# Shaping a nanobody against ribonuclease VapC

Target, an archaeal ribonuclease VapC: MIIIDTDILIEIFDKKSEKGAEALKRVLESGEDISITAINLHEILYGLQKYAKPVMEVLRLPVLSYTKRDASLSAKIELEAESRGLPIRRTDAMIASIAINNGASLYTLDIKHFKPLEALGLKLFP

Starting nanobody: EVQLVESGGGVVQPGGSLRLSCAASGFLISENYMYWYRQAAGIERELIASIFSEENINYVDSVKGRFTISRDNSENTMYLQMNSLRAEDTGLYYCTALYLSITPRTFRVGEYWGQGTLVTVSS

The target site includes a helix-and-loop stretch from E11 to L28, a loop from D33 to I36, and a patch from E57 to P62. Numbering is sequential along each chain, with no antibody scheme.

Every structure and every effect on binding here is computed, not measured. Each variant mutates the best nanobody so far, the incumbent, and is compared with it.

## The charged patches and the CDR3 loop

Problem: Are E31->A and E111->V together predicted to hurt or help binding?

Solution: They hurt predicted binding badly. In the incumbent, CDR1's E31 forms a salt bridge with target R60, despite lying near the target's acidic E57, and CDR3's E111 rests on target L28. The variant cannot be placed reliably, so its contacts are unknown and neither mutation can be singled out.

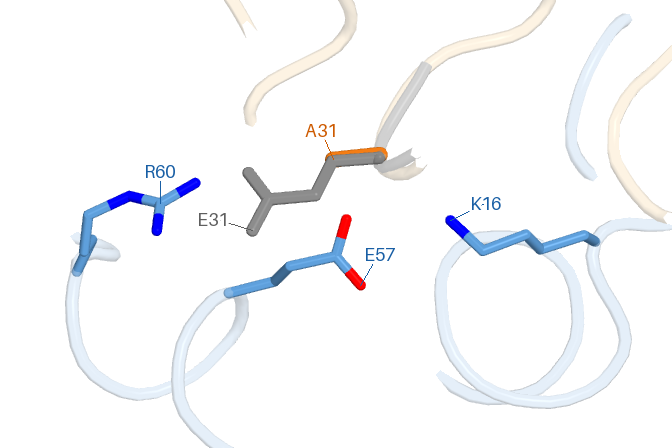
E31->A laid onto the incumbent's pose, with the old side chain gray, the new one orange, and target K16, E57 and R60 blue. The close-ups each come from a single predicted structure, whose polar contacts are dashed; the text counts only contacts that most of the models share.

Problem: Which way does predicted affinity move with L100->I?

Solution: Upward, and this variant becomes the incumbent. Both side chains touch target F13 and L24, but binder I102 now reaches target P62, and binder F107 adds target S35 and I36. Isoleucine branches closer to the backbone, which may seat CDR3 better.

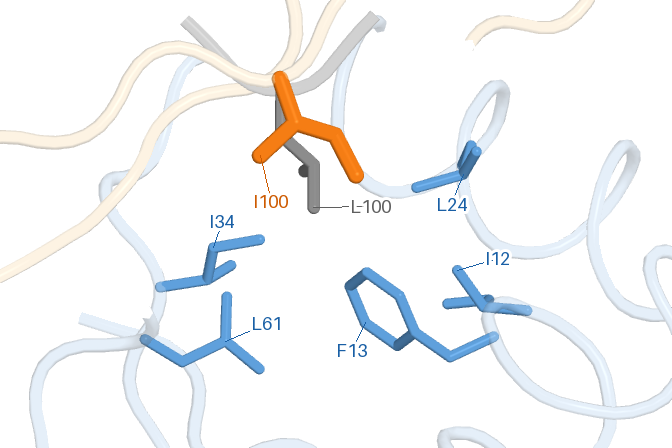
L100->I among target I12, F13, L24, I34 and L61.

Problem: Good or bad for modelled binding: E31->N with F52->D?

Solution: Very bad. Position 31 loses its salt bridge to target R60. In CDR2, F52 lies across target K16, S17, E18 and A21, a surface aspartate only grazes, and binder N56 loses its hydrogen bond to the K16 backbone. Lost charge pairing, lost packing and repulsion from E18 could all contribute.

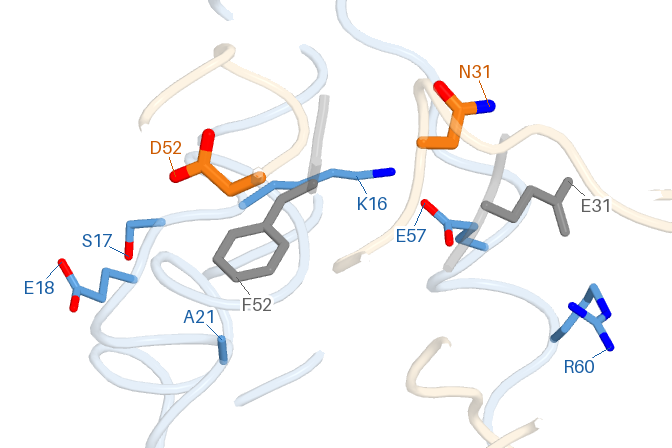
F52->D and E31->N with target K16, S17, E18, A21, E57 and R60.

Problem: True or false: T103->D with R108->D would boost predicted affinity?

Solution: False; it falls sharply. Binder R108 forms a salt bridge with target D33 and a hydrogen bond to the backbone of target G31, while T103 only brushes target P62. Neither aspartate holds a contact, and binder F107 loses its backbone hydrogen bond with target I34. Added negative charge probably suits this acidic loop poorly.

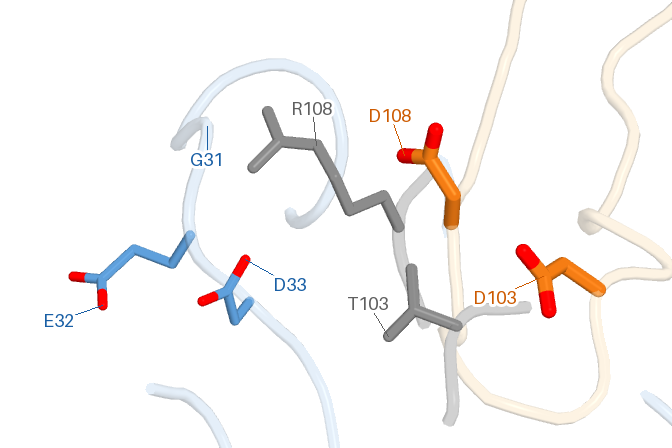
R108->D and T103->D with target G31, E32 and D33.

Problem: How would Y99->V change modelled engagement with the target?

Solution: It strengthens it, and V99 is carried forward. Neither residue at this CDR3 position touches the target consistently, but binder T106 gains a hydrogen bond to target D33. The benefit is presumably indirect, perhaps through loop shape.

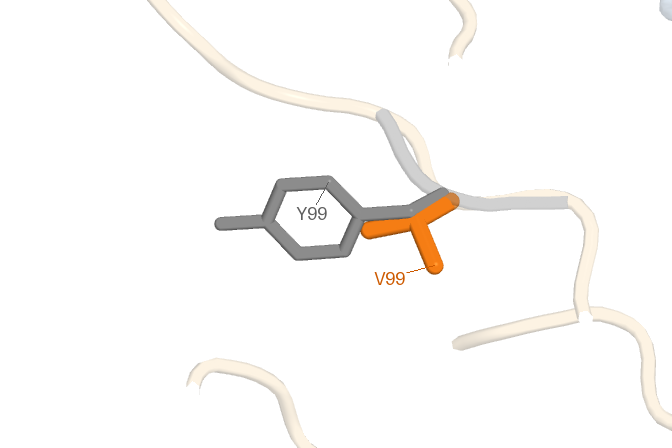
Y99->V, with no target residue close enough to draw.

## The surface around target E18 and L24

Problem: Do N58->K and I100->F together hurt or help computed binding?

Solution: They hurt it greatly. CDR2's N58 hydrogen-bonds to target E18, whereas lysine merely leans on it. F100 keeps target F13 and L24 and adds I12, I34 and L61, yet binder T106 loses its hydrogen bond to target D33. The ring may displace CDR3, though either mutation could be responsible.

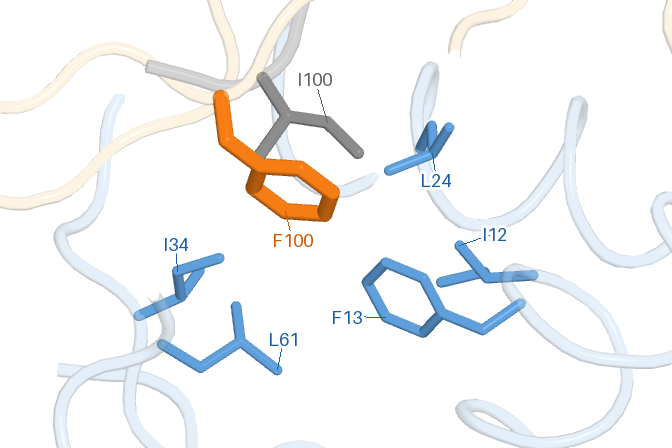
I100->F among target I12, F13, L24, I34 and L61.

Problem: In which direction does V109->F move expected affinity?

Solution: Steeply downward. CDR3's V109 sits against target L24 and L28, and phenylalanine adds V27 and I34. Elsewhere, binder E31, Y33 and S53 lose their respective salt bridge to target R60 and packing against I12 and K16. The extra bulk seems to shift the nanobody, gaining local contact at the expense of the wider fit.

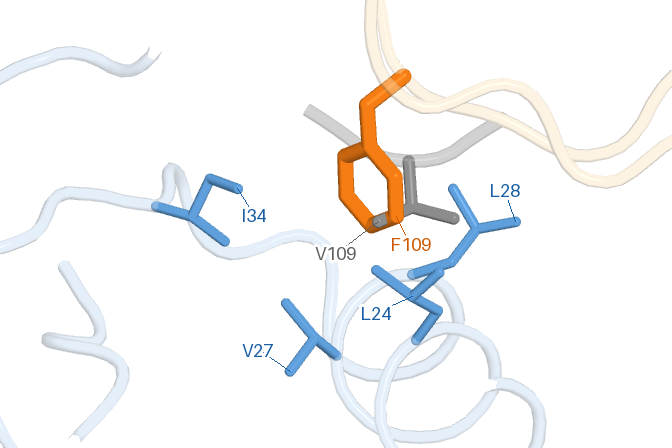
V109->F beside target L24, V27, L28 and I34.

Problem: Is Y35->R good or bad for predicted binding?

Solution: Bad, by a wide margin. CDR1's Y35 only skims target A21 and K25 in the incumbent. Arginine forms a salt bridge with target E18 but approaches the positive K25, and binder N58 loses its hydrogen bond to E18. Repulsion and competition plausibly outweigh the new pairing.

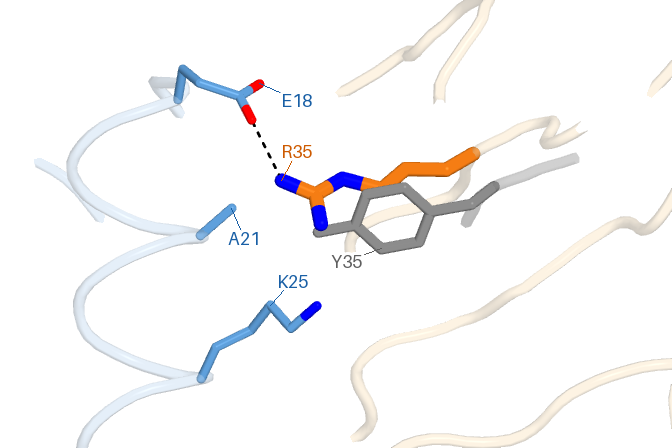
Y35->R near target E18, A21 and K25.

Problem: True or false: N32->S with S101->E would raise computed affinity?

Solution: True, it rises, and both mutations join the incumbent. Neither position has a lasting target contact before or after. Nearby, binder Y33 gains a hydrogen bond to the backbone of target E11 and contact with G20. This suggests an indirect adjustment, which cannot be credited to either mutation alone.

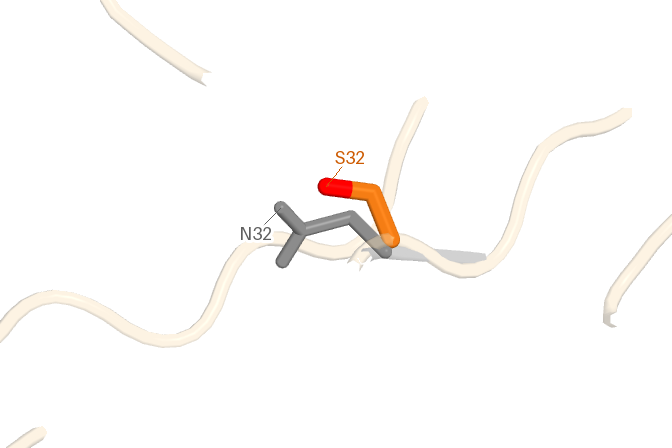
N32->S, with no target residue within drawing range.

## CDR2 and the edges of the interface

Problem: What does S50->K do to predicted engagement?

Solution: It leaves it about unchanged, so S50 stays. Serine hardly reaches target E18, while lysine forms a salt bridge with it. The cost of pulling water away from both charges may cancel their attraction.

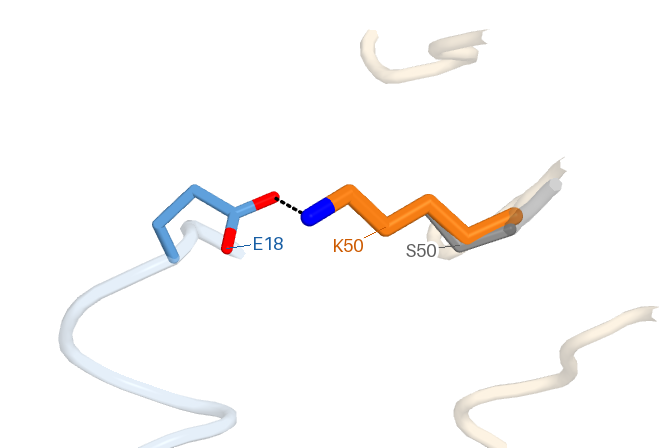
S50->K beside target E18.

Problem: Does F52->A hurt or help modelled binding?

Solution: It hurts. The ring covers target K16, S17, E18 and A21, whereas alanine retains only K16. A methyl group is probably too small to span this surface.

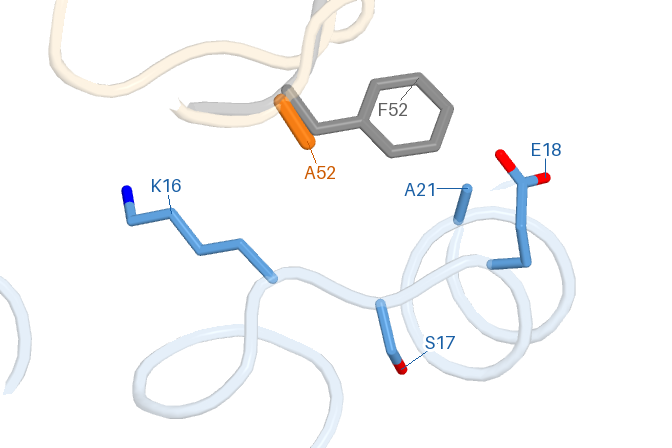
F52->A facing target K16, S17, E18 and A21.

Problem: Where does predicted affinity go with F52->Y?

Solution: It stays roughly put, and F52 remains. Tyrosine covers the same target residues and adds a hydrogen bond to E18. The shared aromatic ring appears to matter more than the hydroxyl, which can also bond with water.

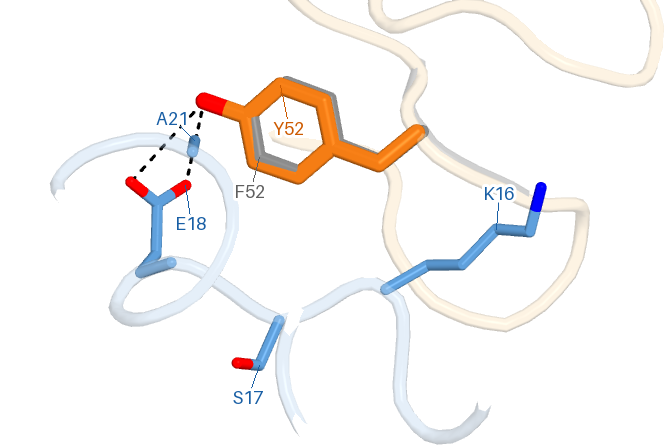
F52->Y facing target K16, S17, E18 and A21.

Problem: Good or bad for computed binding: T103->L with T106->S?

Solution: Neither, and the incumbent stands. Serine preserves T106's contact and hydrogen bond with target D33, suggesting the hydroxyl suffices. Position 103 stays peripheral, brushing target P62 and now D33, while binder I102 trades target R60 for L61.

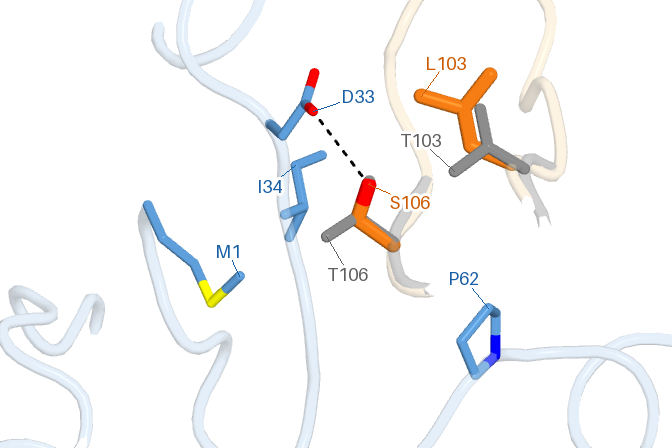
T106->S and T103->L with target M1, D33, I34 and P62.

Problem: True or false: F52->G would increase expected affinity?

Solution: False; it goes down. Of the ring's contacts, glycine keeps only a faint touch on target K16. Binder N56 loses its hydrogen bond to that residue's backbone, and binder Y33 exchanges its hold on target I12 for backbone hydrogen bonds at S17 and A21. As with alanine, the missing ring is the likely cause.

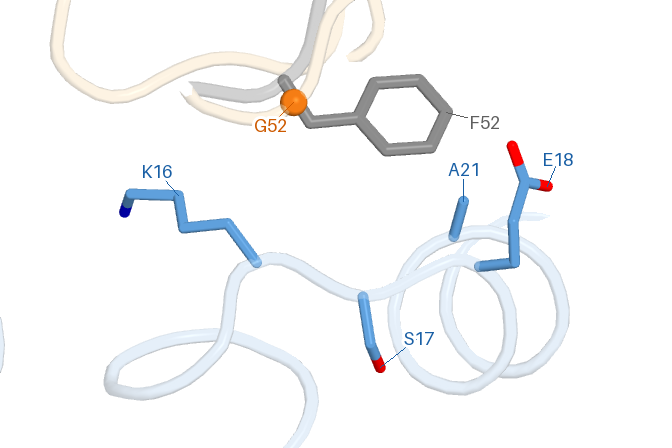
F52->G facing target K16, S17, E18 and A21.

Problem: How does R105->N alter modelled engagement?

Solution: Hardly at all, so R105 is retained. Both side chains only graze target S35 and P62, so this CDR3 position probably contributes little directly.

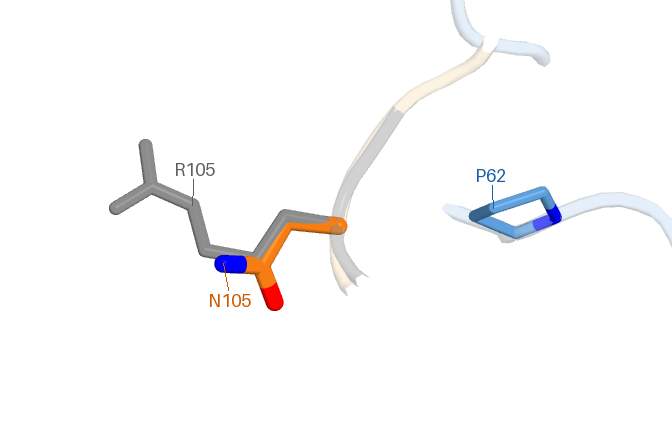
R105->N near target P62.

Problem: Is S30->W predicted to hurt or help binding?

Solution: Neither, and S30 stays. Like serine, tryptophan makes only glancing contact with target K16. This edge of CDR1 seems to tolerate bulk without using it.

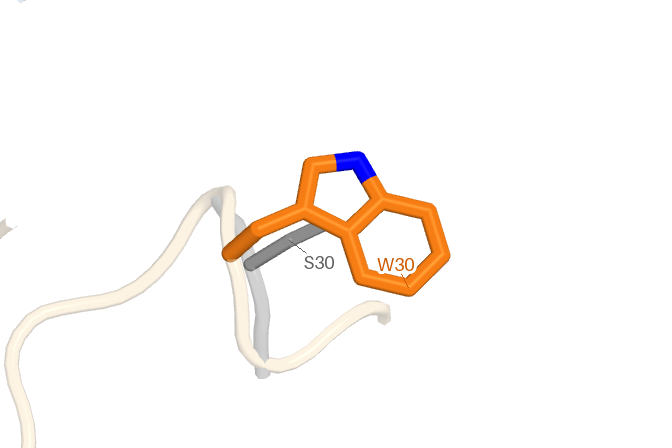
S30->W, with no target residue near enough to show.

## The whole interface

The best design carries N32->S, Y99->V, L100->I and S101->E. It is predicted to bind far better than the start, with a confidently modelled interface.

Final nanobody: EVQLVESGGGVVQPGGSLRLSCAASGFLISESYMYWYRQAAGIERELIASIFSEENINYVDSVKGRFTISRDNSENTMYLQMNSLRAEDTGLYYCTALVIEITPRTFRVGEYWGQGTLVTVSS

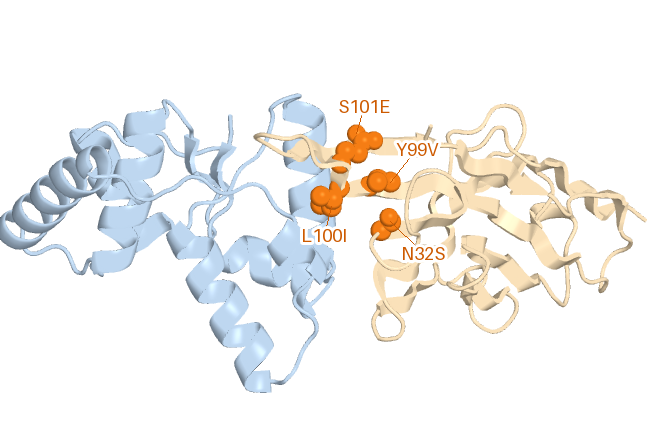
The final complex, with the target pale blue, the nanobody pale orange, and side chains that differ from the start as orange spheres.

The predictions favor moderately sized hydrophobic side chains near target L24: isoleucine at binder position 100 and valine at 109. They also favor an aromatic ring, phenylalanine or tyrosine, at 52. Binder Y33 and F107 make broad contacts and hydrogen-bond to the target backbone, although no variant tests them directly.

Around this core, the favored designs pair binder E31 with target R60, N58 with target E18, and both R108 and a hydroxyl at 106 with target D33. These positions change only in paired mutations, so their individual worth is uncertain. Residues away from the target can matter too, as V99 shows.

The predictions argue against shrinking binder position 52, putting a large ring at 109, placing arginine at 35 beside target K25, or making CDR3 acidic near target D33. An added contact is no guarantee of better predicted binding, especially when it disturbs those already in place.